# Mutating a minibinder against inorganic diphosphatase

The target is inorganic diphosphatase from Kineobactrum salinum.

Target sequence: MPVVYPANYGTLPSTLAGDNDPLDVLVYTREPVVPGALIRVRPIGILKMLDGGEQDDKLVAVPADEVDPAYTRVRDITDLPEIELQRLQAFFTVYKQLPAGRKQIELQGVGDRAAAFEVTRAALLRFAAEEGD

Starting binder sequence: SNEDLFVLGFNGNGAVAFIMKPGSKKDKKRSLRRFIRLVKRLIKKSKSKKKRKTYKKMLRVAKRRLRKLN

The predicted pose of the binder on its target:
């Protein structure tokens, strides 16, 4: 059975997280977005999790208002329907543990808009400060 | 306020997502190679030294990440 992500997976290329990789992001859209596309997004929350004991957080975002105004009223992850947030959490606690023998995902919690903005801002600044030596 | 969201996340400075196929190491490598090709094109077409510097930084990070997957 194919496993379908509940939202589009991607990264924010102009960012550096603490592990010197770009931030990962899950983008809610009304229609799936083709891999390889660029889309302007607005963070609304963050999933805090461990993947095999290592921190592996995922930003949660929607399209920017100028990209899809249908999401204008979704400003914080708590603005998502409860069932959608539950589906997202369940995906990482159930589906990512398959097949057997895969390292376990541990969902530690959900951060709100403010937490997502602090993480995103820090990562944008870290990227901007990196020297090209 | 709602305007704080626009200042923080949408000043045009990096709230752009590159959509990738999730899953296997093979899929991640393919997505990173696609991103690298895109950024190389942006470097060639850009007339701005500031943008080229930013794109070159993105390129270095993507290549580093690709090497980690080997």
């Amino acid at each position: 059975m194919p496993v379908v992500y509940p939202a589009n997976y991607g990264t924010l290329p102009s960012t550096l997280a603490g592990d010197n990789d770009p931030l990962d992001v899950l983008v809610y859209t009304r229609e799936p977005v083709v891999p390889g596309a660029l889309i302007r997004v607005r963070p609304i929350g963050i999933l805090k999790m461990l993947d095999g004991g290592e921190q592996d957080d995922k930003l949660v975002a929607v399209p920017a208002d100028e990209v899809d105004p249908a999401y204008t009223r979704v400003r914080d992850i708590t603005d998502l329907p409860e069932i959608e947030l539950q589906r997202l959490q369940a995906f990482f606690t159930v589906y990512k543990q398959l097949p057997a023998g895969r390292k376990q995902i541990e969902l530690q919690g959900v951060g709100d808009r403010a937490a997502a903005f602090e993480v995103t801002r820090a990562a944008l600044l870290r990227f901007a400060a990196e020297e090209g030596d | 306020s709602n305007e704080d969201l626009f200042v923080l996340g949408f000043n045009g400075n990096g709230a752009v997502a590159f959509i990738m196929k999730p899953g296997s190491k093979k899929d991640k490598k393919r997505s990173l190679r696609r991103f690298i090709r895109l950024v190389k094109r942006l470097i060639k077409k850009s007339k701005s030294k500031k943008k080229r510097k930013t794109y070159k930084k993105m390129l270095r990070v993507a290549k580093r990440r690709l090497r980690k997957l080997n």

All structures and binding effects described here are computed predictions, not measurements.

## 1. F6L, F10W, F18Y

With F6L, F10W and F18Y, predicted binding is improved. The binder's Phe10 only grazes target Pro43, whereas the larger Trp10 rests against Pro43, Phe117, Thr120 and Leu124, a largely nonpolar patch. In the first helix, Leu6 finds target Pro13 and Leu38, while Tyr18 in the strand keeps the contacts of Phe18. Trp10 plausibly contributes, though no mutation is tested alone. This mutant becomes the parent sequence.

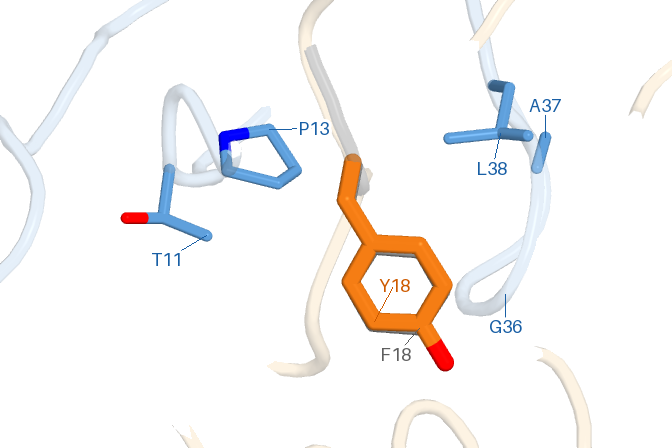
F18Y beside target Thr11, Pro13 and Leu38, with the old side chain gray, the new one orange and target residues blue. Each close-up shows one of several predicted models, with close polar atoms joined by dashes; a bond that most other predictions lack is treated as absent in the text.

## 2. G9A, P22Y, G23Y

The loop mutations G9A, P22Y and G23Y are expected to reduce affinity sharply. The binder docks differently: position 22 leaves target Tyr5 and Tyr9 for Glu66 and Val67, and Ala9 bonds to the backbone of target Gly36 and Ala37. Replacing glycines and a proline may alter the loop shapes that support the earlier pose.

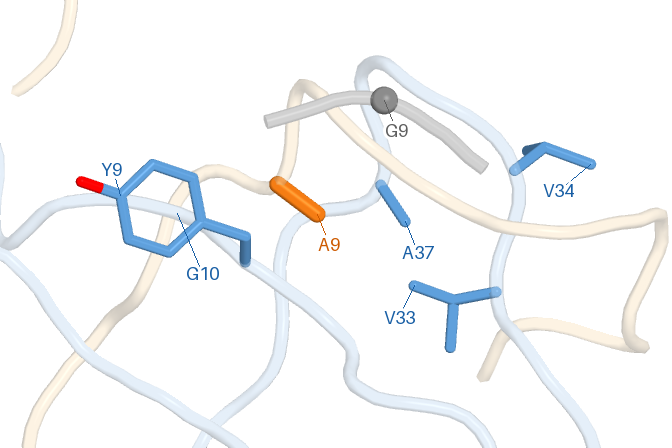
G9A near target Val33, Val34 and Ala37, with the old binder overlaid on the new pose.

## 3. L6R, L8F, R65Y

Together, L6R, L8F and R65Y leave predicted binding essentially unchanged. Binder Arg6 loses target Pro13 and Leu38, but Phe8 takes them over, perhaps compensating. In the third helix, Tyr65 gives up a salt bridge to target Asp24 yet still lies against Asp21 and Pro22. The parent sequence stays.

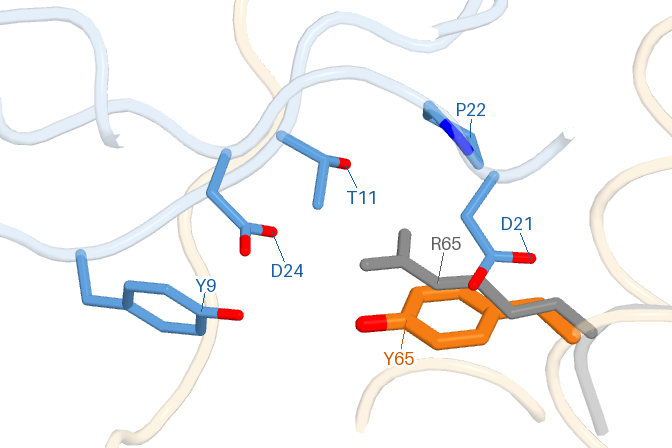
R65Y with target Asp21, Pro22 and Asp24.

## 4. L5F, G14E

The pair L5F and G14E is predicted to boost binding. In a binder loop, Glu14 forms a salt bridge with target Arg40 and touches Ala64, where glycine offered almost nothing. Position 5 moves from target Leu38 to Arg40. A carboxylate and an aromatic ring both suit arginine, so either could help. Both are carried into the new parent sequence.

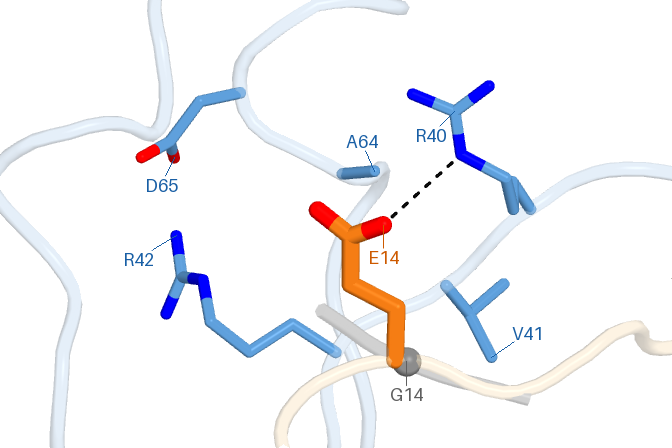
G14E with target Arg40, Arg42 and Ala64.

## 5. A17L, Y18I

Predicted binding is greatly reduced by A17L and Y18I, both in the binder's strand. Leu17 adds contacts with target Leu12, Val25 and Val27, while Ile18 loses target Pro13. Backbone pairing survives, so the cause may be crowding at position 17 or loss of the ring at 18.

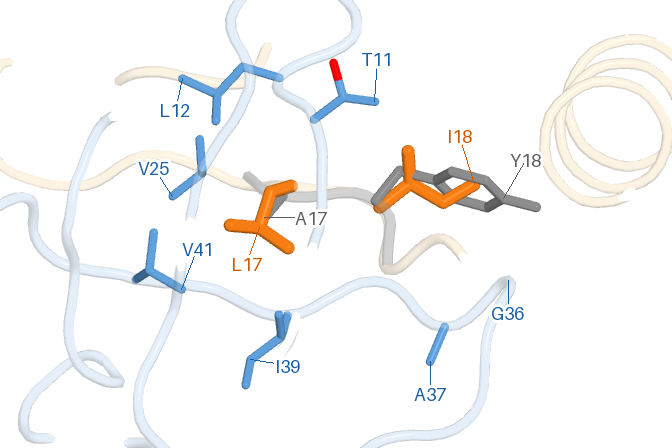
A17L and Y18I among target Thr11, Leu12, Val25 and Ile39.

## 6. E14K, M20V, R65V

Combining E14K, M20V and R65V is predicted to be very harmful. The pose shifts, and binder Lys14 pairs with target Glu66 instead of Arg40. Val65 loses the salt bridges to target Asp21 and Asp24 and scarcely reaches the surface. Val20 keeps its hold on target Tyr9, making the other two mutations likelier causes.

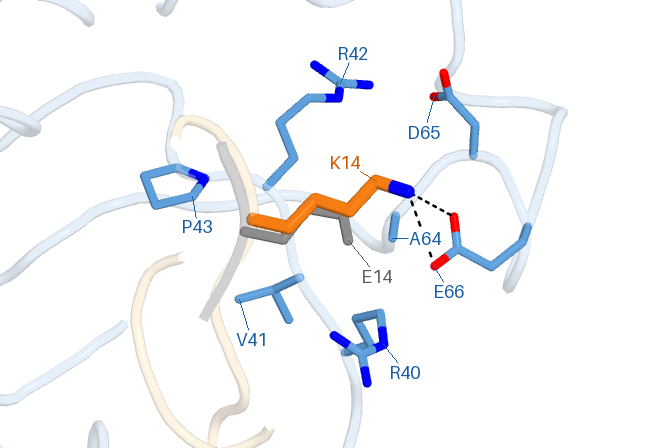
E14K with target Arg40, Ala64 and Glu66.

## 7. Y18D, K57E, R64L

Y18D, K57E and R64L are expected to reduce affinity severely. In a shifted pose, binder Asp18 loses its backbone bond to target Thr11 and its packing on Pro13. Glu57 and Leu64 lose all steady contact, including those with target Glu130. Removing positive charge probably suits this acidic region poorly.

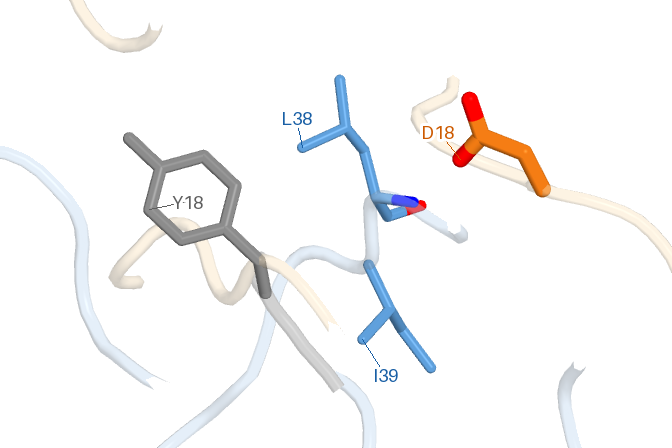
Y18D near target Leu38 and Ile39, with the old binder overlaid on the new pose.

## 8. F35M, K57Y, K68D

With F35M, K57Y and K68D, predicted binding is reduced. Binder Met35 still touches target Pro13. Tyr57 packs broadly but lacks lysine's hydrogen bonds to the backbone of target Phe127, Ala128 and Glu130. Asp68 loses the salt bridge to target Asp21, which would tend to repel it. The added packing apparently cannot offset these polar losses.

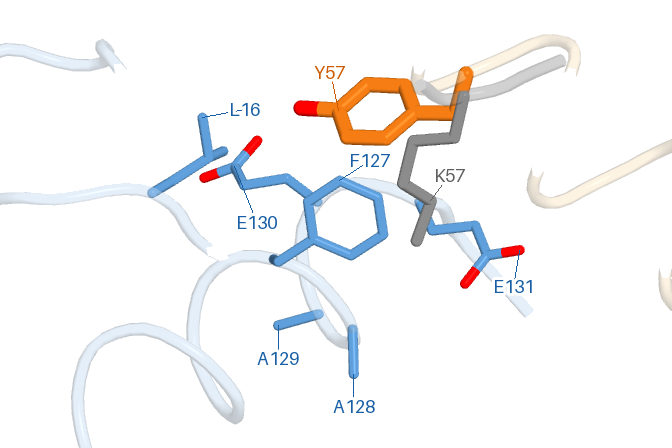
K57Y with target Leu16, Phe127, Glu130 and Glu131.

## 9. F5H, E14K, R64Y

The mutant carrying F5H, E14K and R64Y is predicted to diminish binding. Binder His5 hydrogen-bonds to target Arg40, but Lys14 again trades Arg40 for Glu66. Tyr64 loses arginine's links to target Asn20 and Glu130. The new polar contacts seem not to replace the old ones.

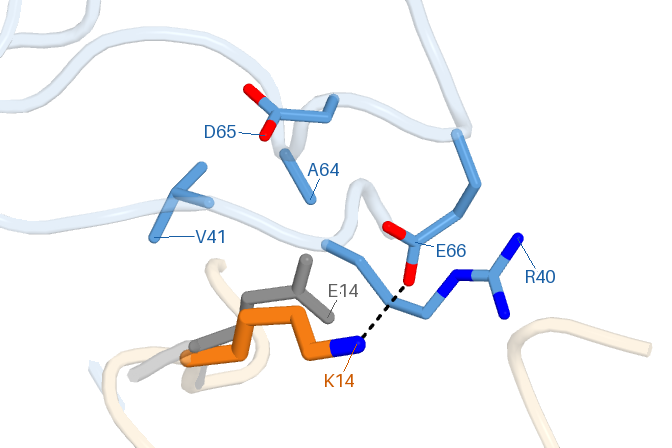
E14K between target Arg40 and Glu66.

## 10. F5K, I19N, V61P

F5K, I19N and V61P are predicted to be harmful together. Binder Lys5 hardly reaches the like-charged target Arg40, and Glu14 loses its salt bridge there. Asn19 keeps the strand's backbone bonds and adds others, but gives up packing on target Asn8, Pro35 and Ile39. Pro61 retains its contacts, though proline may strain the helix.

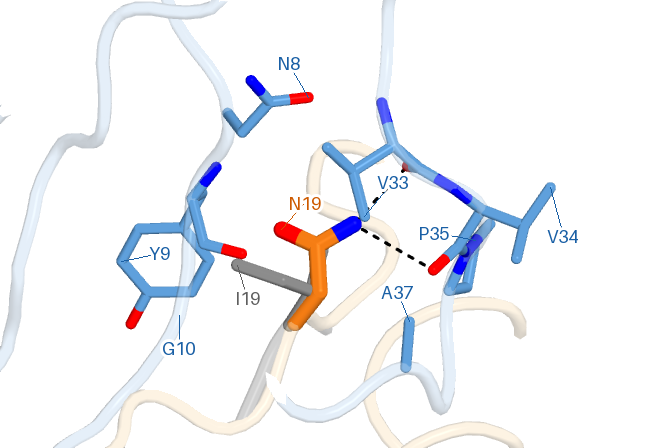
I19N with target Asn8, Val33, Val34 and Pro35.

## 11. L6F, K57L, M58K

Predicted binding falls steeply with L6F, K57L and M58K. Binder Phe6 makes no lasting contact, and Leu57 cannot donate lysine's side-chain hydrogen bonds. Lys58 keeps target Phe127 but loses Pro13 and Ser14, suggesting that methionine better suits this partly nonpolar surface.

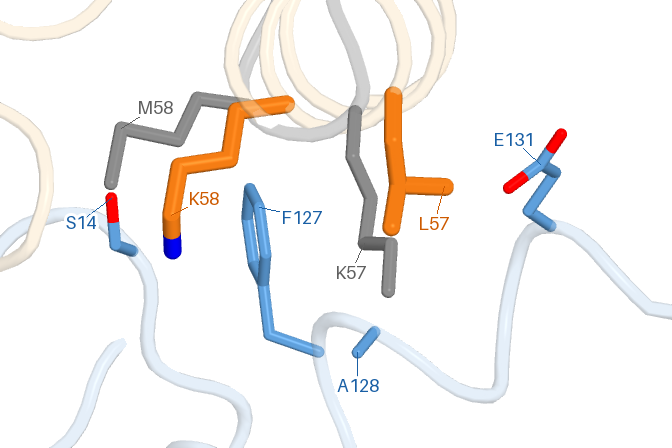
K57L and M58K near target Ser14, Phe127 and Glu131, with the old binder overlaid on the new pose.

## 12. F5E, Y18V

F5E with Y18V is expected to reduce affinity. Despite its complementary charge, binder Glu5 fails to engage target Arg40, and the Glu14 salt bridge also disappears. Val18 keeps tyrosine's partners, so the contacts point toward Arg40, although the smaller side chain may also matter.

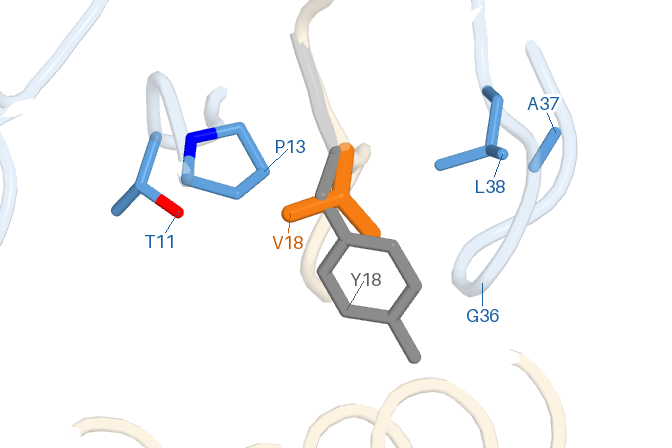
Y18V with target Thr11, Pro13 and Leu38.

## 13. A17S, P22W, K57W

A17S, P22W and K57W are predicted to diminish binding drastically. No reliable complex emerges, so contacts cannot explain the result. In the parent sequence, these positions meet target Ile39 and Val41, Tyr5 and Tyr9, and the stretch around Phe127, respectively.

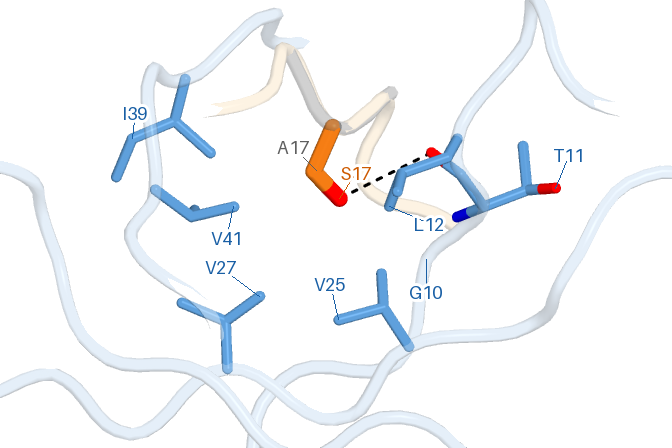
A17S with target Leu12, Ile39 and Val41.

## 14. L6F, Y18I, R65A

For L6F, Y18I and R65A, predicted binding is much reduced. Binder Phe6 and Ile18 both lose target Pro13, and Ala65 is too short to bridge to target Asp21 and Asp24. Uncovering Pro13 may add to the cost of shortening position 65.

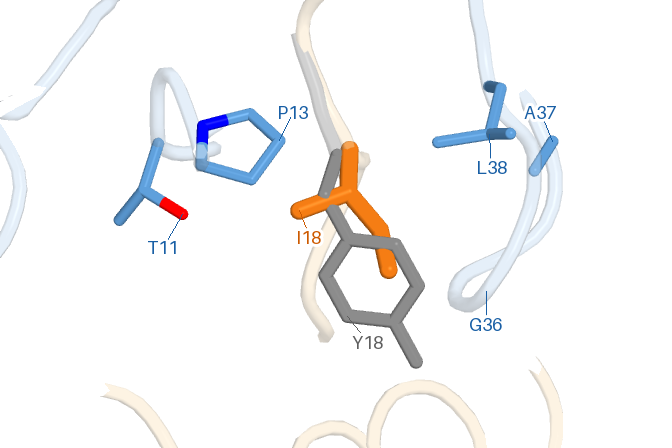
Y18I with target Pro13, Gly36 and Leu38.

## 15. Y18L, M20F

Introducing Y18L and M20F is predicted to be harmful. Both binder residues keep their partners and add packing on target Thr11. Elsewhere, binder Ile19, Pro22 and Met58 lose target Pro35, Tyr9 and Pro13, respectively. The substitutions may unsettle their neighbors, but the contacts give no clear cause.

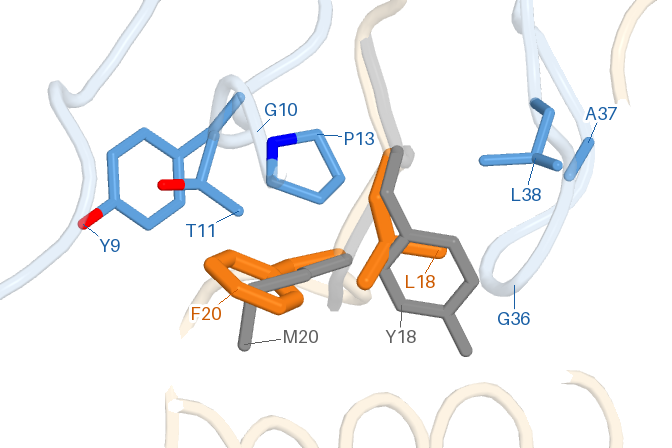
Y18L and M20F with target Tyr9, Thr11, Pro13 and Leu38.

## 16. E14Y, R65A

E14Y and R65A lower the expected affinity. Binder Tyr14 lies against target Arg40 without a salt bridge, and Ala65 only brushes target Asp21. The loss is milder than in mutant 14, which shares R65A, suggesting that L6F and Y18I together cost more than E14Y.

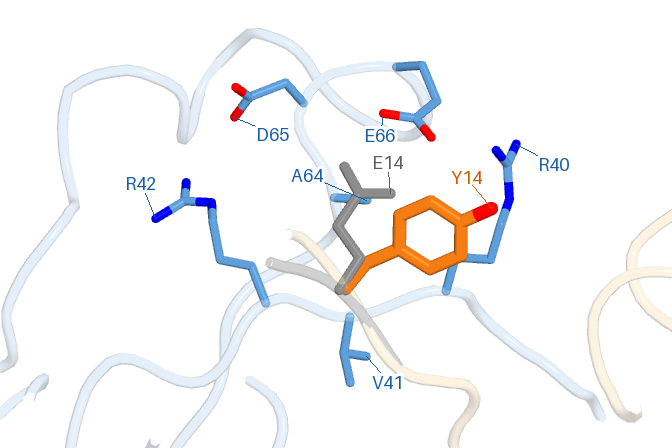
E14Y with target Arg40 and Ala64.

## 17. E14R, Y18S, F35I

The combination of E14R, Y18S and F35I is predicted to diminish binding greatly. Binder Arg14, like lysine, pairs with target Glu66. Ser18 keeps its backbone bond but loses target Gly36 and Leu38, and Ile35 in the second helix leaves target Pro13. Thinner nonpolar cover probably compounds the charge reversal.

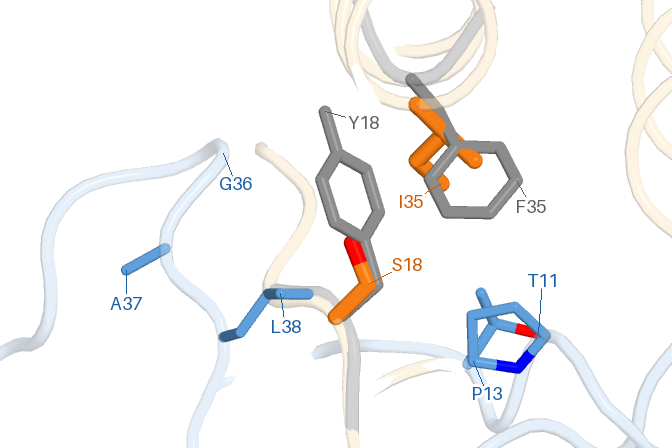
Y18S and F35I with target Thr11, Pro13 and Leu38.

## What the predictions favor

The best design is mutant 4, which carries L5F, F6L, F10W, G14E and F18Y. Its modelled interface is confident, and its predicted binding is improved over the start.

Final binder sequence: SNEDFLVLGWNGNEAVAYIMKPGSKKDKKRSLRRFIRLVKRLIKKSKSKKKRKTYKKMLRVAKRRLRKLN

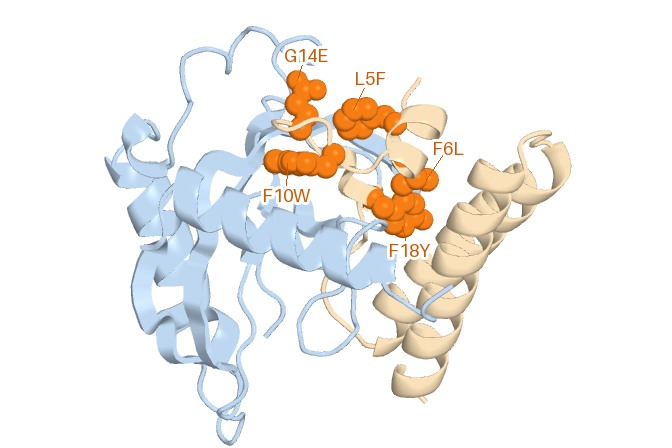
The final complex, with the target pale blue, the binder pale orange and side chains that differ from the start as orange spheres.

Because mutations come in groups, individual preferences remain inferences. The predictions favor a binder strand, at positions 15–20, whose backbone pairs with target Tyr9, Thr11, Gly36, Ala37, Ile39 and Val41. It does best with a small Ala17, an aromatic residue at 18 and a nonpolar Ile19. Around it, binder Leu6, Phe35 and Met58 cover target Pro13, and Trp10 covers the patch at target Phe117 and Leu124.

Target Arg40 is best met by an aromatic ring at binder position 5 and glutamate at 14. The region around target Asp21, Asp24 and Glu130 favors binder Lys57, Arg64, Arg65 and Lys68, although tyrosine at 65 is tolerated in one combination.

The predictions argue against positive charge at binder position 14, acids at 57 or 68, short side chains at 65, nonaromatic residues at 18, and replacing the loop residues Gly9, Pro22 and Gly23 together. Extra packing is no guarantee of better predicted binding when established contacts are lost.